Engineer: The target is a cyclic nucleotide-binding domain-containing protein from Planctomycetota: MTSFEHSSPDPVDLPDCRLYVPEPTGWKAQILTSGEKVYCFAKNPGEDYYHLILDGEVFMQKGNEIFCLRCALRQNILTRDRLFWQHRVKKN

The starting antibody Fv, numbered sequentially along each chain: VH: QVQLQQSAAELARPGASVKMSCKASGYDFRFFYMHWIKQRPGQGLEWIGYIIPVGDDTEYNQKFRDKTTLTADKSSSTAYMQLSSLTSEDSAVYYCARTEQGNNANLYWGQGTLVTVSA VL: QAVVTQESALTTSPGETVTLTCRSSTGAVTTSNYANWVQEKPDHLFTGLIGGTSSRTPGVPARFSGSLIGDKAALTITGAQTEDEAIYFCALRYNSHRVFGGGTKLTVL

Backbone model:
Amino acid sequence: MTSFEHSSPDPVDLPDCRLYVPEPTGWKAQILTSGEKVYCFAKNPGEDYYHLILDGEVFMQKGNEIFCLRCALRQNILTRDRLFWQHRVKKN
Amino acid sequence: QVQLQQSAAELARPGASVKMSCKASGYDFRFFYMHWIKQRPGQGLEWIGYIIPVGDDTEYNQKFRDKTTLTADKSSSTAYMQLSSLTSEDSAVYYCARTEQGNNANLYWGQGTLVTVSA
Amino acid sequence: QAVVTQESALTTSPGETVTLTCRSSTGAVTTSNYANWVQEKPDHLFTGLIGGTSSRTPGVPARFSGSLIGDKAALTITGAQTEDEAIYFCALRYNSHRVFGGGTKLTVL
């Protein structure tokens, strides 16, 4: 009964959430604190409408263009590939 | 550059309606707030409401809710405001003004449309 | 309905620093009110200066700055110039609604 109280959570079970910006010039990661409606500049697949970014949501912005993280990943504004430098160098 | 070009001055009789326009250029009209603001001679500014073209979302100052209708045509990058049941109290200069989405929300103003209501 | 109050008139001289204030009838002005400052020059020429309390609109001279001072929003002009003679409005946001102050006539002599 007491052994569970002495165990620390195993950090190896946490997903790797690191994100990288392959072409960082002009991109900023920000947190929405406006309290007004803010729309992502891209649609999710299968949707015929533009979707909202919520207060507290992390999003990418370049100038006036705004993308949620999922749309940013889909458009290669962001990558989960920690080796993205190797892939960039190998491209002609 | 951001530019907001408003339609020409309107002369109307009491009880009529007018519809004015605000044509936007220099940015993606869909993704910015378009506000409408009233200025009567010798008086300050009153916020009427806004529209967000991408979602056709509107908000109205309660004072103007039964007076005004805000719309947008995304294909022509033009916002519209219709004033109904005009009275002399509606004689004013009306401005459109754009703000960015997000945390900064700066205003960029049109040149105004004069509405004169007279018998 | 919230009431936004500004000084009716202020006088300054070229090179001096002047501060205009914007008070809310509902309590202290905070960053959640997203204060905007707008300049009106003759023939109804409106220019946005500051949004979101302190964010200067691109192209606006650096002498214009926005802040919170005590319970009020403030517009500070550091080193006023004669062309800064104008009427200055603030607007405060309450949820999705905006309320303008009555405007401050700034005279630069």

Analyst: All structures and binding outcomes here are computed, with no measurements behind them.

Engineer: Should heavy-chain Ile52→Leu + Asp57→Gln + light-chain Arg98→Val bind worse than the start? Ile52 and Asp57 rest against target Lys37 and Tyr39. Asp57 salt-bridges Lys37 and hydrogen-bonds Tyr39, while Arg98 salt-bridges target Glu36.

Analyst: Yes, predicted binding is far worse, with no reliable placement on the target. Removing both charge pairs is a plausible cause.

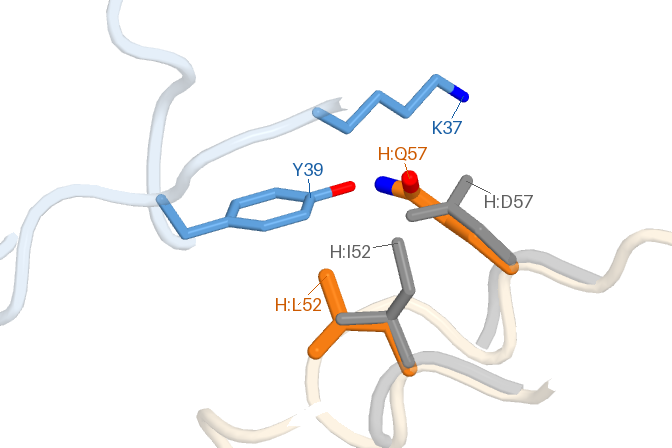
Heavy-chain Asp57→Gln + Ile52→Leu on the earlier pose, with old side chains gray, new ones orange and target Lys37 and Tyr39 blue. Throughout, dashed lines are the polar contacts of just the one model drawn; the text follows the consensus of the predictions, so the two can differ.

Engineer: True or false: heavy-chain Ile52→Leu + light-chain Tyr34→Asn + Asn95→Asp favors binding. Tyr34 grazes target Ser34, and Asn95 has no stable contact.

Analyst: True, as predicted, and this becomes the working design. Leu52 packs against target Tyr39 alone, Asn34 makes no lasting contact and Asp95 brushes Glu36. These contacts don't explain the gain.

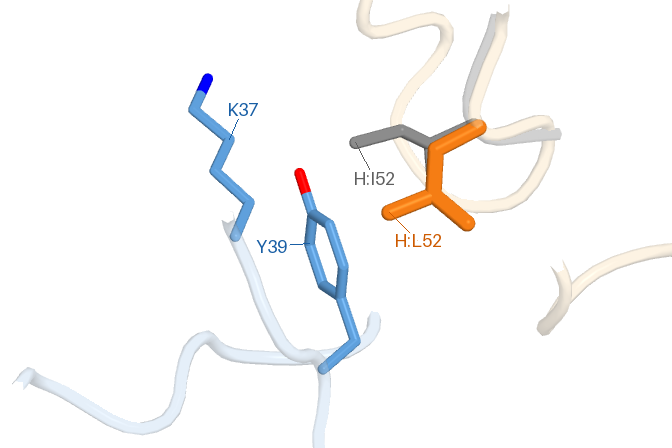
Heavy-chain Ile52→Leu beside target Lys37 and Tyr39.

Engineer: Is heavy-chain Arg30→Pro + Tyr33→Arg + Asn103→Ile favorable? Arg30 hydrogen-bonds target Tyr50, Tyr33 the Lys37 backbone, and Asn103 both Thr33 and Ser34.

Analyst: No, it is predicted to be unfavorable. Arg33 keeps the backbone bond and salt-bridges target Glu36, but Pro30 and Ile103 lose contact. Their side chains cannot hydrogen-bond, which may outweigh the new bridge.

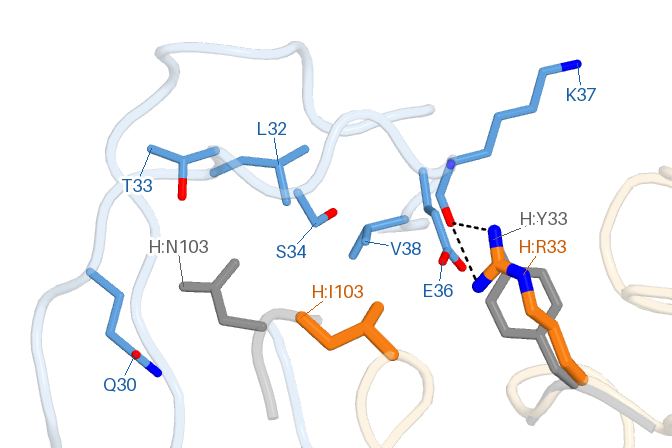
Heavy-chain Tyr33→Arg + Asn103→Ile near target Thr33, Ser34, Glu36 and Lys37.

Engineer: Evaluate heavy-chain Glu100→Gln + Ala105→Gly + light-chain Asn34→Ala. Only Glu100 reaches the target, grazing Asn64.

Analyst: Predicted affinity increases, making this the working design. Gln100 packs against target Asn64, where a neutral amide may sit more comfortably than a charge. Gly105 and Ala34 stay clear. Heavy-chain Tyr50 and Gln101 gain hydrogen bonds to target Glu36 and Gln61 respectively, though light-chain Arg93 loses one to Ser34.

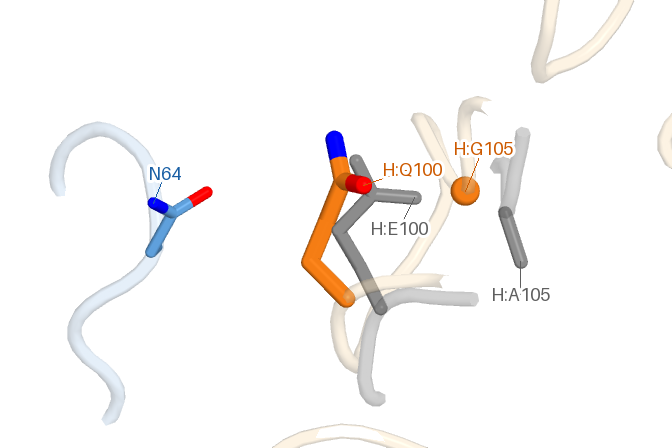
Heavy-chain Glu100→Gln + Ala105→Gly with target Asn64.

Engineer: Would heavy-chain Phe32→Pro + Tyr33→Glu + Gln101→Leu strengthen the grip? Phe32 lies against target Asn64 and Tyr33 against Glu36. Gln101 touches Val38 and bonds to Gln61 and the Tyr39 backbone.

Analyst: No, the modelled grip weakens greatly, and no credible pose emerges. Glu33 could repel target Glu36, leucine lacks glutamine's bonding amide, and proline may distort the loop.

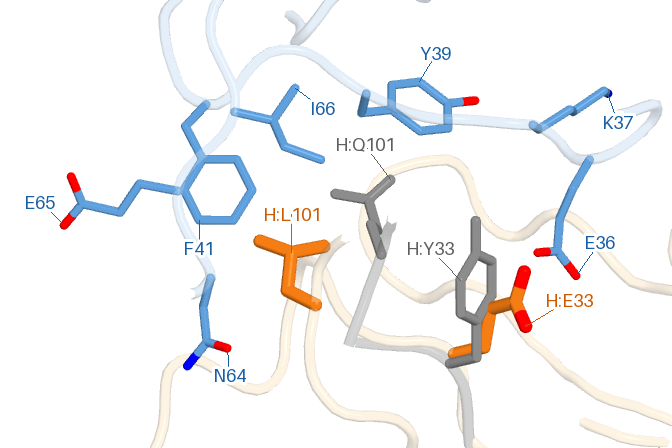
Heavy-chain Gln101→Leu + Tyr33→Glu on the earlier pose, near target Glu36, Lys37 and Tyr39.

Engineer: Should heavy-chain Leu52→Ile + Gly105→Lys + light-chain Asp95→Ser bind worse? Leu52 meets target Tyr39, Asp95 skims Glu36 and Gly105 has no partner.

Analyst: No, predicted binding is about the same, so the working design stays. Each replacement keeps the old contact pattern, suggesting either branched hydrocarbon suits target Tyr39.

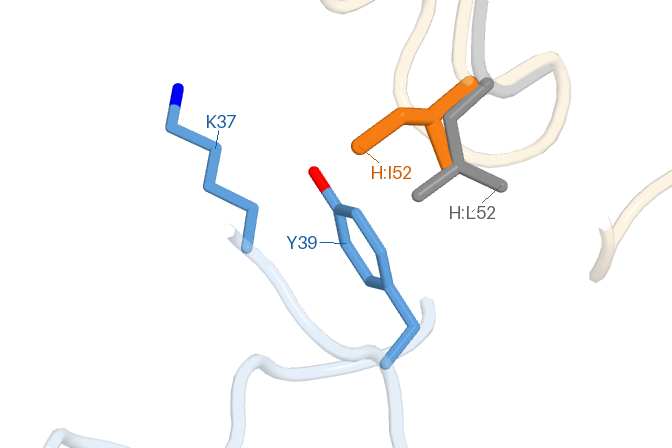
Heavy-chain Leu52→Ile beside target Lys37 and Tyr39.

Engineer: True or false: heavy-chain Arg30→Lys + Phe32→Asn + light-chain Asp95→Gly favors binding. Arg30 packs and bonds with target Tyr50, Phe32 touches Asn64, and Asp95 grazes Edge residue Glu36.

Analyst: False; predicted binding hardly changes, so nothing carries forward. Lys30 keeps only the packing, Asn32 loses contact, and Gly95 brushes target Ser34 and Glu36. The lost interactions appear dispensable here.

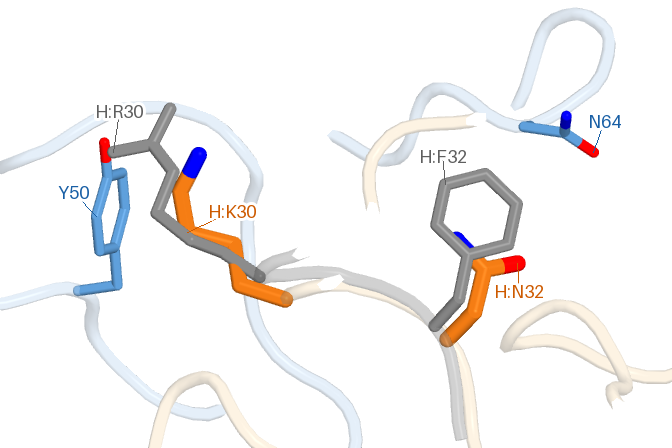
Heavy-chain Arg30→Lys + Phe32→Asn with target Tyr50 and Asn64.

Engineer: Is heavy-chain Phe31→Tyr + Phe32→Thr + Leu52→Glu favorable? Phe31 nestles against target Phe41 and Tyr50, Phe32 against Asn64, and Leu52 against Tyr39.

Analyst: No, the prediction is strongly unfavorable, without a trustworthy pose. Putting a hydroxyl and a charge against the target's aromatic patch probably carries a cost for shedding water.

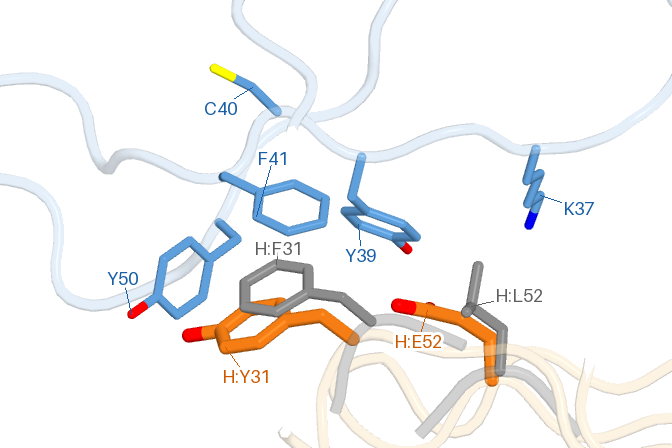
Heavy-chain Phe31→Tyr + Leu52→Glu on the earlier pose, near target Tyr39, Phe41 and Tyr50.

Engineer: Evaluate heavy-chain Arg30→Ile + Phe31→Leu + light-chain Arg98→His. The first two contact target Tyr50, Phe31 also meets Phe41, and Arg98 salt-bridges Glu36.

Analyst: Computed affinity decreases. Ile30 and Leu31 keep the packing, but position 30 loses its hydrogen bond, and His98 only hydrogen-bonds target Glu36. Giving up that charge pair or Phe31's ring may be responsible.

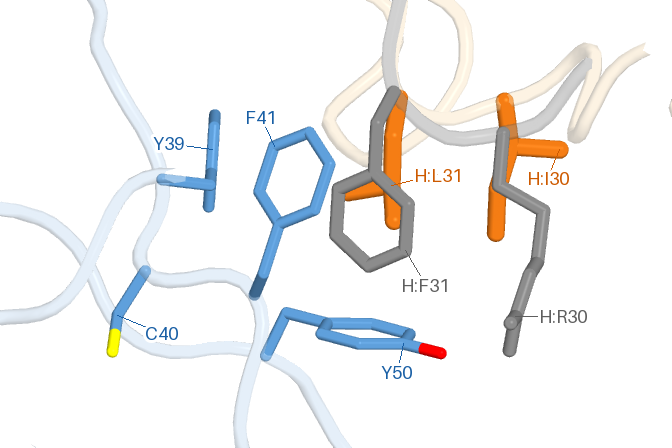
Heavy-chain Phe31→Leu + Arg30→Ile near target Phe41 and Tyr50.

Engineer: Would heavy-chain Phe32→Tyr + Tyr33→His + Gly55→Tyr strengthen the grip? Phe32 touches target Asn64, Tyr33 engages Glu36 and Lys37, and Gly55 skims Tyr39.

Analyst: No, the predicted grip weakens. Tyr32 adds a hydrogen bond to target Asn64, His33 keeps its contacts, and Tyr55 packs against Tyr39, Tyr49 and Tyr50. But heavy-chain Asp57 loses its salt bridge and heavy-chain Tyr50 its bond to target Glu36, so added bulk may displace more valuable interactions.

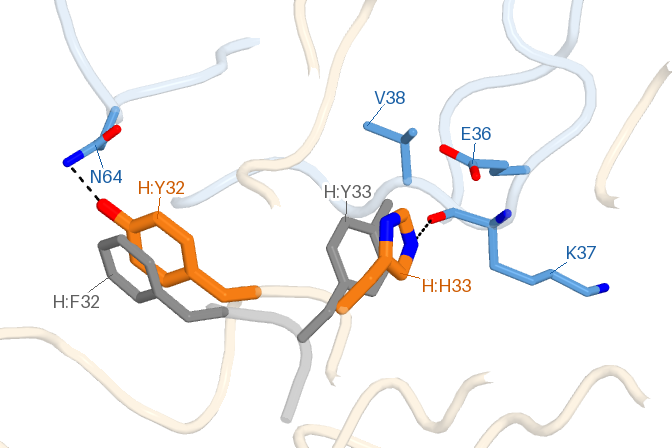
Heavy-chain Tyr33→His + Phe32→Tyr with target Glu36, Lys37 and Asn64.

Engineer: Should heavy-chain Phe31→Tyr + Tyr50→Arg + light-chain Ser96→Asp bind worse? Phe31 meets target Phe41 and Tyr50, heavy-chain Tyr50 bonds to target Glu36, and Ser96 brushes Gly35 and Glu36.

Analyst: Yes, far worse in the prediction, with no dependable pose. Both mutants carrying Tyr31 fare this way, making its hydroxyl a suspect, though Asp96 could also repel target Glu36.

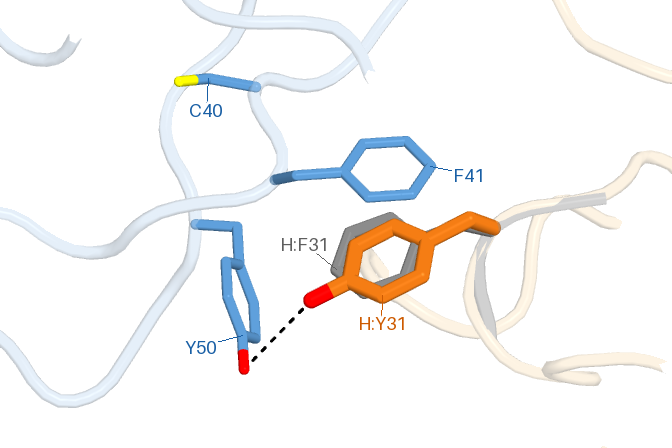
Heavy-chain Phe31→Tyr near target Cys40, Phe41 and Tyr50.

Engineer: True or false: heavy-chain Asp57→Ser + Gln100→Leu + light-chain Asp95→Ser favors binding. Asp57 holds target Lys37 and Tyr39, Gln100 meets Asn64, and Asp95 grazes Glu36.

Analyst: False; it is expected to disfavor binding strongly. Ser57 keeps just a hydrogen bond to target Lys37, Leu100 scarcely reaches Asn64 and Ser95 loses contact. Short, uncharged serine is probably a poor substitute for Asp57's carboxylate.

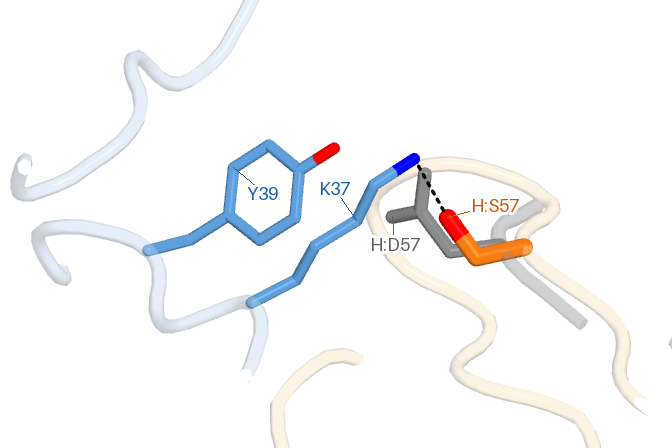
Heavy-chain Asp57→Ser beside target Lys37 and Tyr39.

Engineer: Is heavy-chain Phe32→Leu + Leu52→Ser + Asn103→Gly favorable? The old residues touch target Asn64, Tyr39 and, faintly, Gln30, respectively.

Analyst: No, it is predicted to be very unfavorable, and its placement is uncertain. Serine likely leaves target Tyr39 poorly covered, while glycine may loosen the third heavy-chain loop.

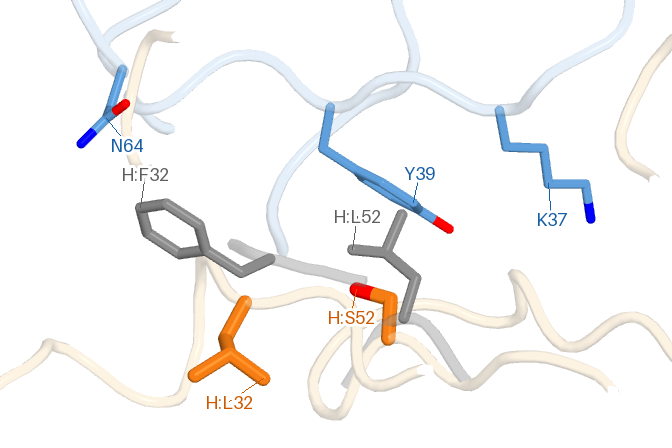
Heavy-chain Leu52→Ser + Phe32→Leu on the earlier pose, near target Tyr39 and Asn64.

Engineer: Evaluate heavy-chain Tyr50→His + Gln100→Leu + light-chain Ser96→Val. Tyr50 packs and bonds with target Glu36, which Ser96 grazes, and Gln100 rests on Asn64.

Analyst: Predicted affinity falls sharply. His50 and Leu100 only brush their partners, while Val96 presses against target Glu36. That carboxylate trades a hydrogen-bond donor for a greasy neighbor, probably a poor exchange.

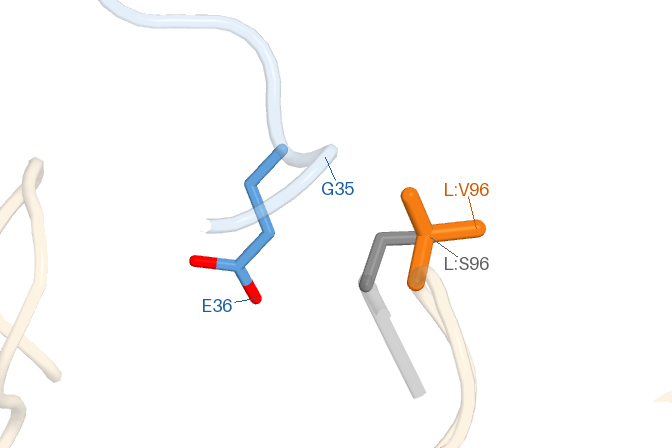
Light-chain Ser96→Val beside target Gly35 and Glu36.

Engineer: Would heavy-chain Phe31→Trp + Asp57→Thr + light-chain Asp95→Glu strengthen the grip? Phe31 sits against target Phe41 and Tyr50, Asp57 holds Lys37 and Tyr39, and Asp95 skims Glu36.

Analyst: No, the computed grip is much weaker. None of the replacements holds a contact, and heavy-chain Arg30 leaves target Tyr50. Tryptophan may be too bulky, and threonine cannot form the salt bridge.

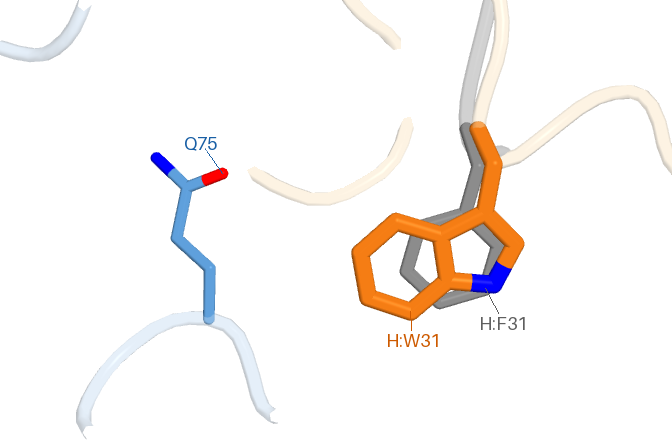
Heavy-chain Phe31→Trp with target Gln75, the old binder overlaid on the new pose.

Engineer: Should heavy-chain Arg30→Lys + Leu107→Phe + light-chain Asp95→Glu bind worse? Arg30 packs and bonds with target Tyr50, Leu107 has no stable contact, and Asp95 brushes Glu36.

Analyst: No, it is predicted to bind better and becomes the working design. Lys30 keeps the packing, Glu95 grazes target Ser34 and Glu36, and heavy-chain Asn103 gains hydrogen bonds to target Ile31 and Thr33. Phe107 stays off the target but might reposition Asn103's loop, though its effect isn't isolated.

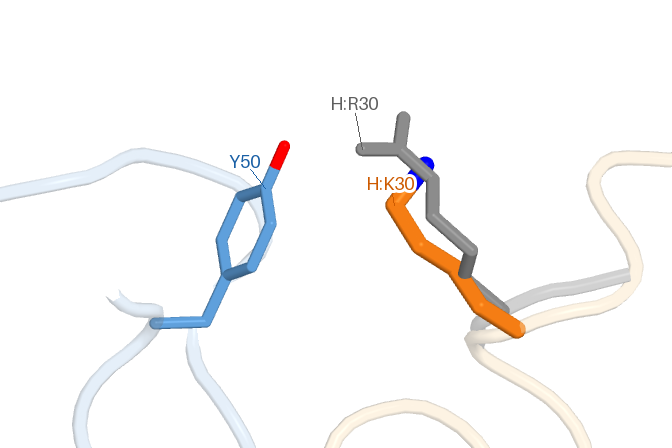
Heavy-chain Arg30→Lys beside target Tyr50.

Engineer: True or false: heavy-chain Tyr33→Ala + Phe107→Leu + light-chain Ala34→Tyr favors binding. Only Tyr33 contacts the target, at Glu36 and the Lys37 backbone.

Analyst: False; predicted binding is far worse, with no convincing pose. Alanine can supply neither tyrosine's bulk nor its hydrogen bond, and the two reversions may add to the loss.

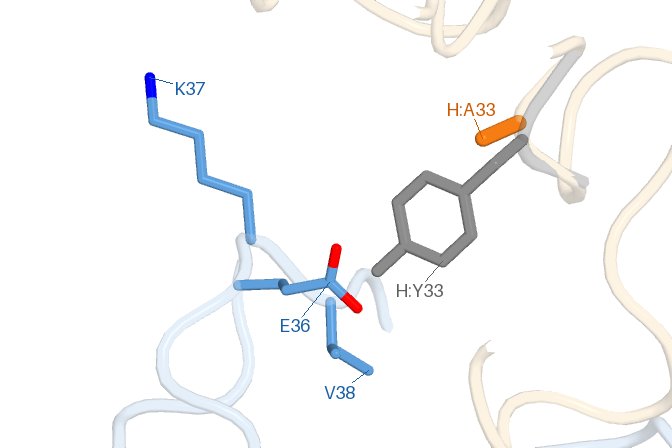
Heavy-chain Tyr33→Ala on the earlier pose, near target Glu36, Lys37 and Val38.

Engineer: Which design comes out best?

Analyst: The one carrying heavy-chain Arg30→Lys + Ile52→Leu + Glu100→Gln + Ala105→Gly + Leu107→Phe + light-chain Tyr34→Ala + Asn95→Glu. It has a confidently modelled interface and is predicted to bind far better than the start.

Its sequence: VH: QVQLQQSAAELARPGASVKMSCKASGYDFKFFYMHWIKQRPGQGLEWIGYILPVGDDTEYNQKFRDKTTLTADKSSSTAYMQLSSLTSEDSAVYYCARTQQGNNGNFYWGQGTLVTVSA VL: QAVVTQESALTTSPGETVTLTCRSSTGAVTTSNAANWVQEKPDHLFTGLIGGTSSRTPGVPARFSGSLIGDKAALTITGAQTEDEAIYFCALRYESHRVFGGGTKLTVL

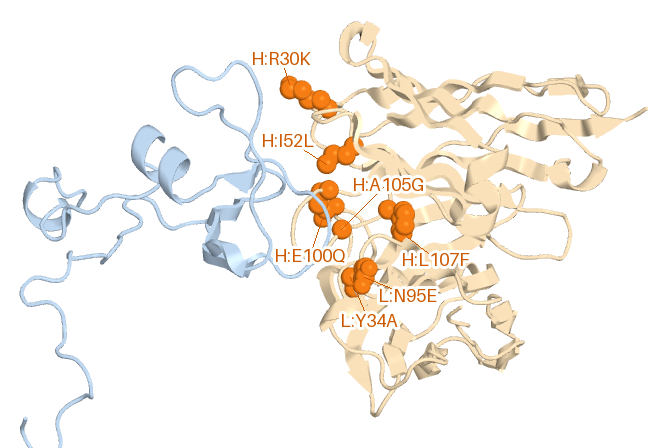
The final complex, with the target pale blue, the binder pale orange and changed side chains as orange spheres.

Engineer: What does this target want from a binder?

Analyst: The predictions favor polar partners around its Glu36–Lys37 loop. Light-chain Arg93 and Arg98 and heavy-chain Tyr33 and Tyr50 surround target Glu36, while heavy-chain Asp57 pairs with target Lys37. Target Tyr39, Phe41 and Tyr50 suit nonpolar packing from heavy-chain Phe31, Val54 and leucine or isoleucine at 52.

Heavy-chain amides are favored too: Gln100 against target Asn64, Gln101 bonding to the Tyr39 backbone, and Asn103 along Gln30 to Ser34. Light-chain 95 looks tolerant.

Since edits come in groups, individual blame is inferred. The predictions argue against removing the salt bridges, making heavy-chain 52 polar, enlarging Phe31, shrinking Tyr33 or replacing those amides with hydrocarbon.